User: An aspartate, followed directly by a proline, sits in a loop of my target, a bacterial aspartate dehydrogenase. How does my nanobody meet that site?

Target sequence: MLNATSPSTEKRGADMFGRKKKTEEPRFPYDPAVHEPVIRSSICTGEKVAGFRDRNGGTLHEIVMIRDYSVYQKFLQTYGLKEEDVKTIY

Starting nanobody: EVQLVESGGGLVEAGGSLRLSCVASGLTYGLISMAWFRQVPGQEREFVSHIRWSGGSTYYADSVKGRFTISRDNAKNAMYLQMNELKPDDTAVYYCAAAQLTSPGSPGGGARAFWGQGTQVTVSS

The predicted pose of the binder on its target:
Amino acid sequence: MLNATSPSTEKRGADMFGRKKKTEEPRFPYDPAVHEPVIRSSICTGEKVAGFRDRNGGTLHEIVMIRDYSVYQKFLQTYGLKEEDVKTIY
Amino acid sequence: EVQLVESGGGLVEAGGSLRLSCVASGLTYGLISMAWFRQVPGQEREFVSHIRWSGGSTYYADSVKGRFTISRDNAKNAMYLQMNELKPDDTAVYYCAAAQLTSPGSPGGGARAFWGQGTQVTVSS
């Protein structure tokens, strides 16, 4: 499942980690002491993914593909972030 | 405003020990965690150790496991780093970091990192 688009994979109903009762996925346990909020931007495709990079080892935890600004605003609001807090990486 | 004050740095010979302290003040809401990072001039800041505030879970960089021990005193809002078997490669400025909630009632929670000024640790061979 894990690819740039897909936890579990995918499309309407399945790709968003859908379950029949729409059980909310646990939110990423953001801890600013050890996580850095980032946008990973693909130079080749222009795709952007918002997420968190570990300050220990640099592992990237992808949260949501940014299809438009409203998705990005929701990501910021969900985690209490300002745009200035988020670093773009490639 | 949150302030973090580090202390305990200094000069020590290889094989020696030092104990760093970091005291947090000005907290409006609860601490989530605290951490130690270190930095050598010209290099990126390196993670050293992390402690979760409520459960006390600890995490260490591989380079310090078995030699360094992180601990906390919840009543004093203080974190400590016991550094044993110090090596010249441990020479760096050590920074305290803390994560604090920005609002207790928000479902998004919001949390913010705060950093201390750093304390120099120098290990001579």

Reply: With each chain numbered sequentially, rather than by an antibody scheme, that aspartate is Asp31. It takes hydrogen bonds from binder Ser33 in CDR1 and His50 in CDR2, and forms a salt bridge with binder Arg52. Target Pro32 lies against Ala99, Ala111 and Ala113 of CDR3, and target Val34 against His50. In the binder's framework, Phe37 meets target Ala33 and Arg55, while Phe47 meets target Asn56.

The structures here are predicted, and every effect on binding is a computed judgment of the modelled interface, not a measurement.

User: What happens with A35Y/R52Q?

Reply: This candidate ranks far lower than the start, and no reliable binding pose emerges. Binder Ala35 in CDR1 only grazes target Ala33 and Val34, so a tyrosine may not fit, while glutamine lacks the charge that Arg52 offers target Asp31. The two effects cannot be separated.

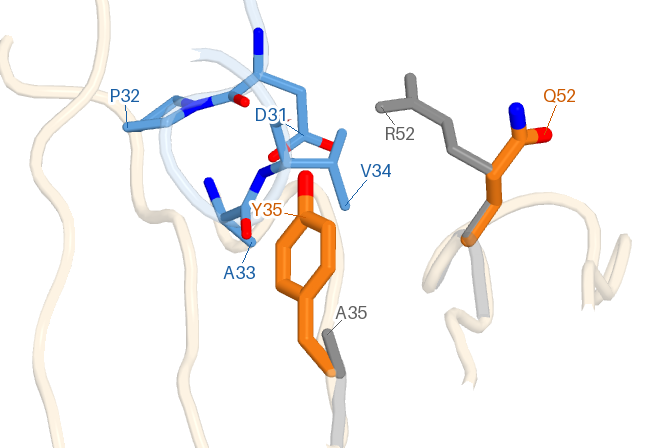
A35Y/R52Q is overlaid on the earlier pose, with old side chains gray, new ones orange, and target Asp31, Pro32, Ala33 and Val34 blue. Throughout, dashed lines are the polar contacts of just the one model drawn; some don't hold up in repeat predictions, and the text doesn't count them.

User: And S33Y/A35K?

Reply: Predicted binding is again far weaker, with no convincing placement on the target. The binder loses the small serine that hydrogen bonds to target Asp31, and once more has a long side chain at position 35. Crowding against the target loop is a plausible cause.

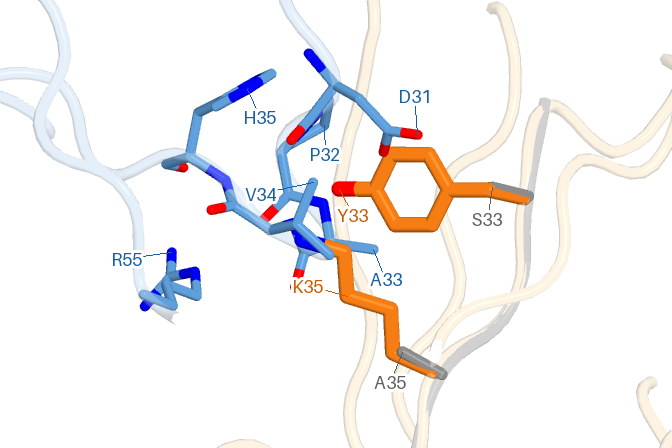
S33Y/A35K is overlaid on the earlier pose beside target Asp31 through His35 and Arg55.

User: What does A111P do?

Reply: It ranks higher and becomes the working design. Where the CDR3 alanine met only target Pro32, proline rests against both Pro32 and Tyr30. Binder Ala99 also gains contact with target Ala33, and binder Gly110 forms a backbone-to-backbone hydrogen bond with target Gly80. Proline suits these ring-shaped neighbours, and its rigidity may help position the loop.

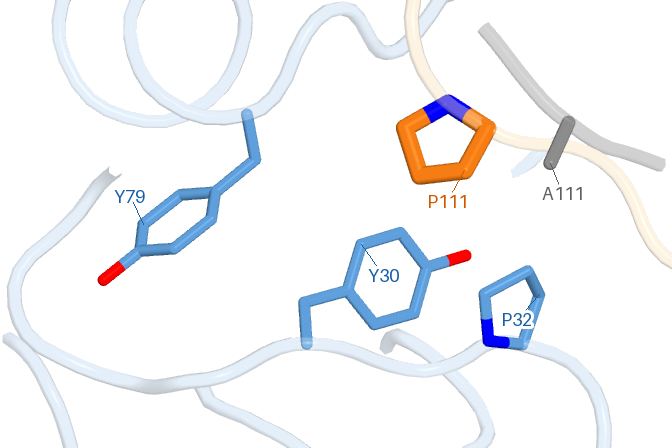
A111P is shown with target Tyr30, Pro32 and Tyr79.

User: How about G108K/G109K on that background?

Reply: This is expected to be a weaker binder than the working design. In CDR3, Gly108 brushes target Gly80, Leu81 and Lys82, and Gly109 brushes Gly80. Neither lysine finds a lasting partner, and binder Ala99 loses its contact with target Ala33. The glycines may allow a turn that longer side chains disturb.

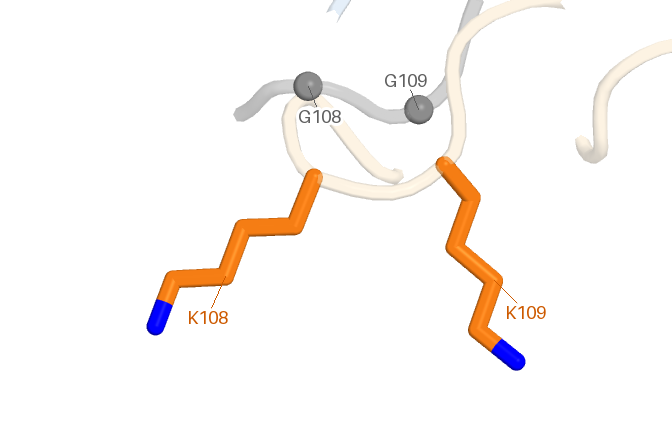
G108K/G109K is shown with the old binder overlaid on the new pose and no target residue near enough to draw.

User: And G108R/G109I at the same positions?

Reply: It also ranks lower. The glycines' light contacts around target Gly80 disappear; the arginine only skims target Arg27 and Gln77, and the isoleucine makes no consistent contact. Altered loop shape is again a possible cause, though both candidates also put a positive charge at binder position 108.

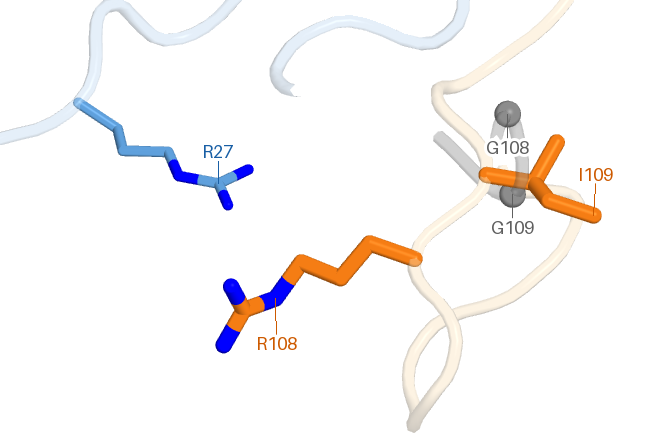
G108R/G109I is shown near target Arg27, with the old binder overlaid on the new pose.

User: What about Q100E/A113L?

Reply: Predicted binding is stronger, and both replacements join the working design. In CDR3, Leu113 keeps the alanine's contact with target Pro32 and extends to Ala33, while position 100 has no regular partner before or after. Binder Tyr59 now packs and hydrogen bonds with target Asn56, although binder Ala99 lets go of target Ala33. Leucine's larger nonpolar surface is a plausible explanation, but the glutamate could contribute indirectly.

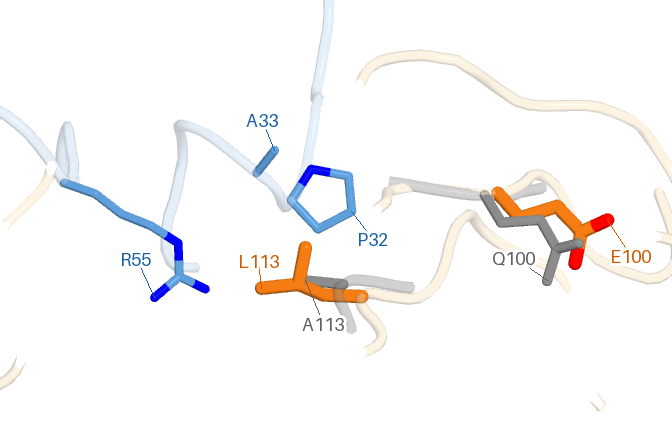
Q100E/A113L is shown with target Pro32, Ala33 and Arg55.

User: How does G110D/R112K fare?

Reply: It ranks far lower, and the complex has no dependable pose. Binder Gly110 supplied the backbone hydrogen bond to target Gly80, whereas Arg112 merely brushed target Pro32. Glycine adopts backbone angles that other residues find difficult, so the aspartate is the likelier cause, though the pair does not prove it.

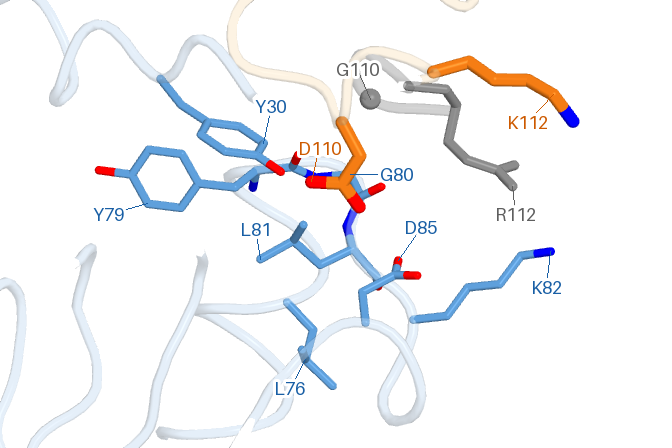
G110D/R112K is overlaid on the earlier pose near target residues including Tyr30, Tyr79, Gly80 and Lys82.

User: What does I32A do alone?

Reply: The candidate is expected to be a far weaker binder. Ile32 in CDR1 only lightly touches target Asp31, and alanine loses even that. Further away, binder Arg52 loses its salt bridge to Asp31, and binder Tyr59 its hydrogen bond to target Asn56. The isoleucine's bulk may therefore support the surrounding loops, a role that its slight direct contact would not reveal.

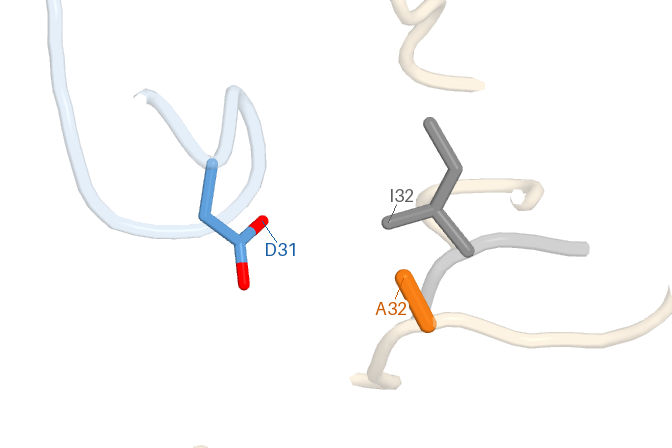
I32A is shown beside target Asp31.

User: And A99V/G109T?

Reply: Predicted binding is weaker. In CDR3, valine keeps the alanine's contact with target Pro32 and adds Ala33. Binder Thr109 forms a backbone hydrogen bond with target Gly80, which the glycine only grazed, and binder Gly108 forms one too. These added contacts do not explain the decline.

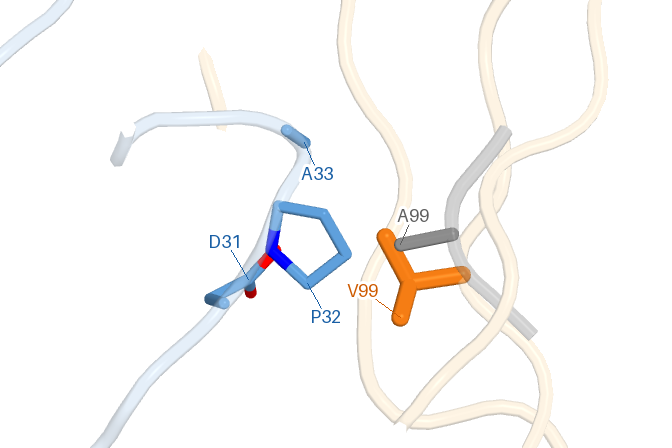
A99V is shown with target Asp31, Pro32 and Ala33.

User: What comes of G110A/L113W?

Reply: This candidate ranks far lower and cannot be placed with confidence. Alanine adds a methyl group where binder Gly110 approaches target Gly80, and tryptophan may be too large for the spot that Leu113 fills against target Pro32 and Ala33. Either could be responsible.

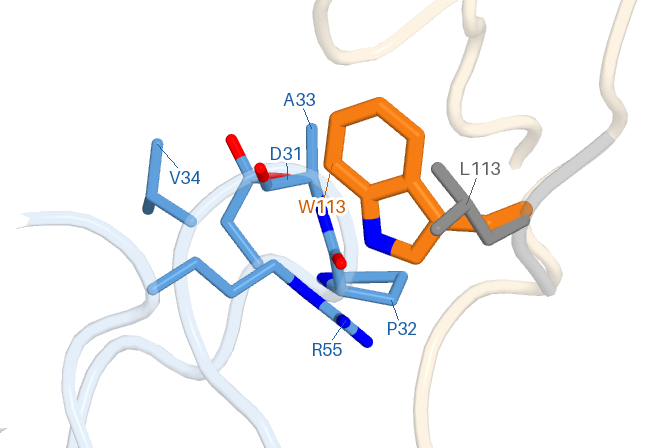
L113W is overlaid on the earlier pose beside target Asp31 through Val34 and Arg55.

User: How about L101R/T102G?

Reply: It is expected to be a stronger binder, so the working design takes on both replacements. Neither CDR3 position makes sustained contact with the target, before or after. The visible gain is in CDR1, where Ile32 now rests against target Asp31. A change in CDR3 shape might let the neighbouring loop settle, but direct contacts offer no explanation, and neither replacement can take the credit alone.

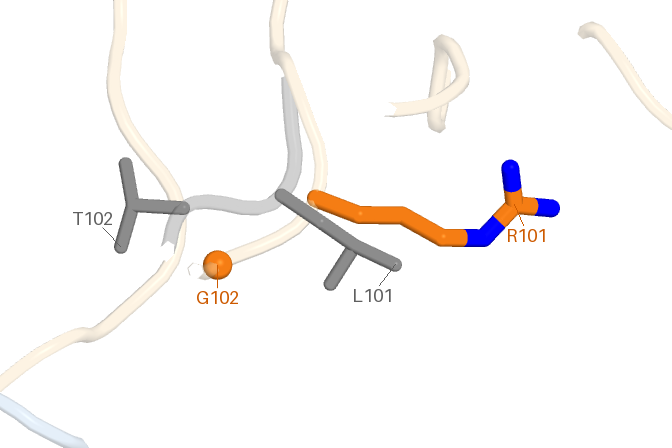
L101R/T102G is shown with the old binder overlaid on the new pose and no target residue within drawing range.

User: What happens with R52K?

Reply: Predicted binding is about the same, and the working design keeps arginine. Lysine preserves the positive charge in CDR2 but has neither the salt bridge to target Asp31 nor any other persistent contact. That bridge thus seems dispensable here, so its loss alone may not account for the large drop with I32A.

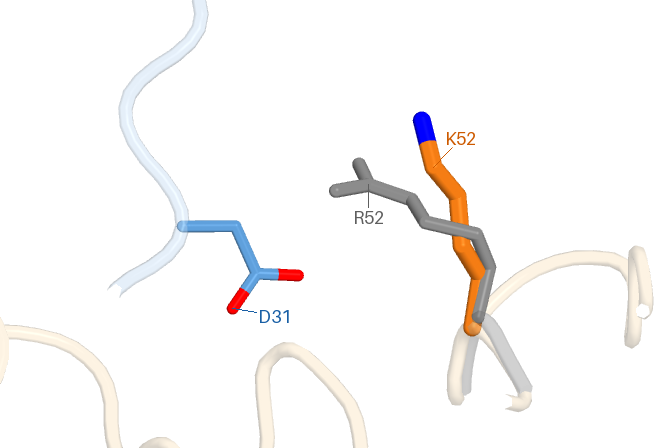
R52K is shown beside target Asp31.

User: And S54D/A99G?

Reply: It ranks about level and is not carried forward. Binder position 54 in CDR2 has no stable partner as serine or aspartate. At position 99, alanine's packing against target Pro32 gives way to glycine's faint contact with Pro32 and Ala33, suggesting that the methyl group contributes little.

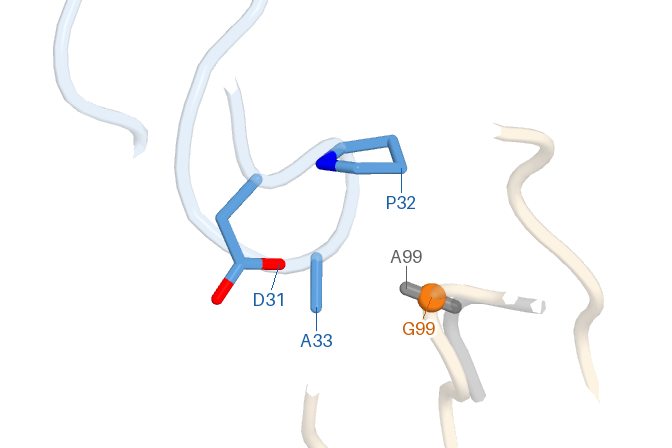
A99G is shown with target Asp31, Pro32 and Ala33.

User: How does A35L/G110F fare?

Reply: Predicted binding is far weaker, and no trustworthy pose remains. Leucine replaces binder Ala35, which just reaches target Ala33, and phenylalanine replaces the glycine whose backbone bonds to target Gly80. Every candidate that enlarges either position has lost its pose, which suggests little room at both, although neither is ever changed alone.

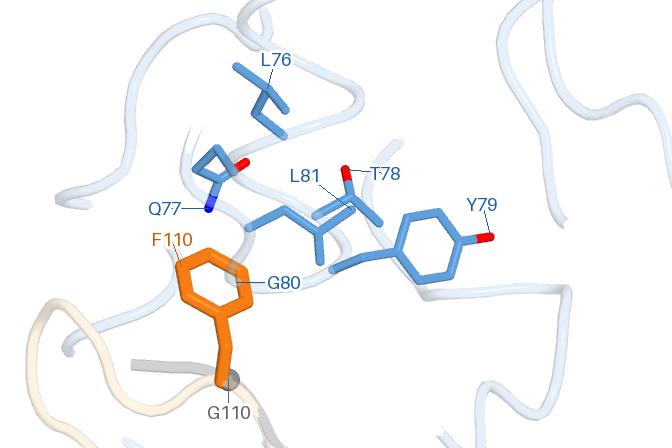
G110F is overlaid on the earlier pose beside target Leu76 through Leu81.

User: What about A99G/S103G?

Reply: Predicted binding is essentially unchanged, and the working design stays. Binder Gly99 again gives up close packing, just skimming target Asp31, Pro32 and Ala33, while position 103 in CDR3 engages nothing steadily in either form. Two different pairings now suggest that glycine is tolerated at position 99.

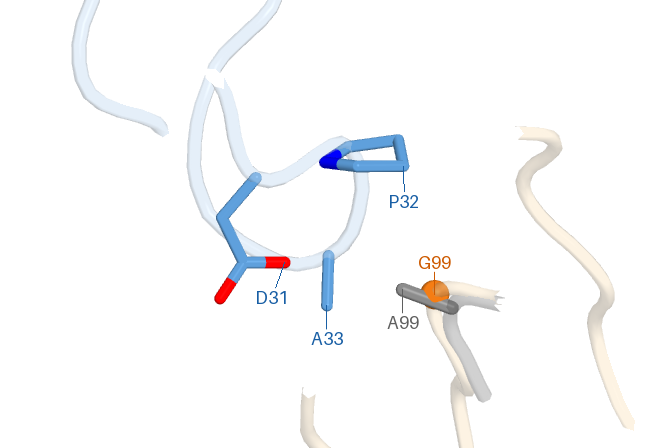
A99G is shown next to target Asp31, Pro32 and Ala33.

User: And I32D/H50L?

Reply: This candidate ranks far lower, with no settled position on the target. Binder Ile32 rests against target Asp31, so an aspartate there may bring two negative charges together. Leucine's side chain cannot supply the hydrogen bond from binder His50 to Asp31, and may fit differently against target Val34. Either replacement could account for the drop.

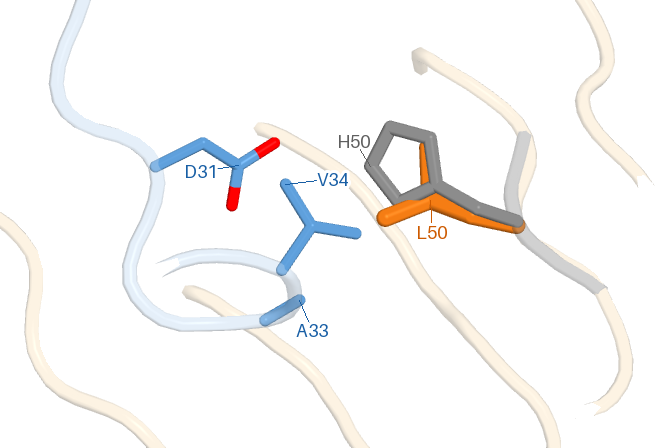
H50L is overlaid on the earlier pose beside target Asp31, Ala33 and Val34.

User: Which design is best overall?

Reply: The working design with Q100E/L101R/T102G/A111P/A113L, all in CDR3. It ranks far higher than the start, and its interface is predicted with moderate confidence.

Final nanobody: EVQLVESGGGLVEAGGSLRLSCVASGLTYGLISMAWFRQVPGQEREFVSHIRWSGGSTYYADSVKGRFTISRDNAKNAMYLQMNELKPDDTAVYYCAAAERGSPGSPGGGPRLFWGQGTQVTVSS

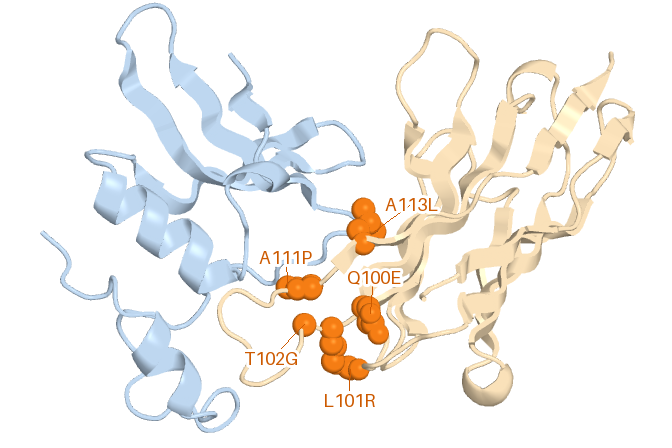
The whole final complex is shown with the target pale blue, the binder pale orange, and the side chains that differ from the start as orange spheres.

User: What does this target want from a binder?

Reply: The predictions favor polar partners for target Asp31 and nonpolar cover for target Pro32. Binder Ser33 and His50 hydrogen bond to the aspartate, with a bulky Ile32 alongside. Binder Arg52 adds a salt bridge, though lysine ranks about as well without one. Around the proline, binder Pro111, the only replacement shown to help alone, also reaches target Tyr30, and the medium-sized Leu113 reaches target Ala33. Binder position 99 suits alanine or glycine. Framework Phe37 and Phe47 lie against target Arg55 and Asn56, but no candidate tests them.

The predictions also favor glycines at binder positions 108 to 110, especially Gly110 with its backbone bond to target Gly80. They argue against shrinking binder Ile32 and, on evidence from paired replacements only, against large side chains at binder positions 33 and 35, tryptophan at 113, a negative charge at 32, and leucine at 50.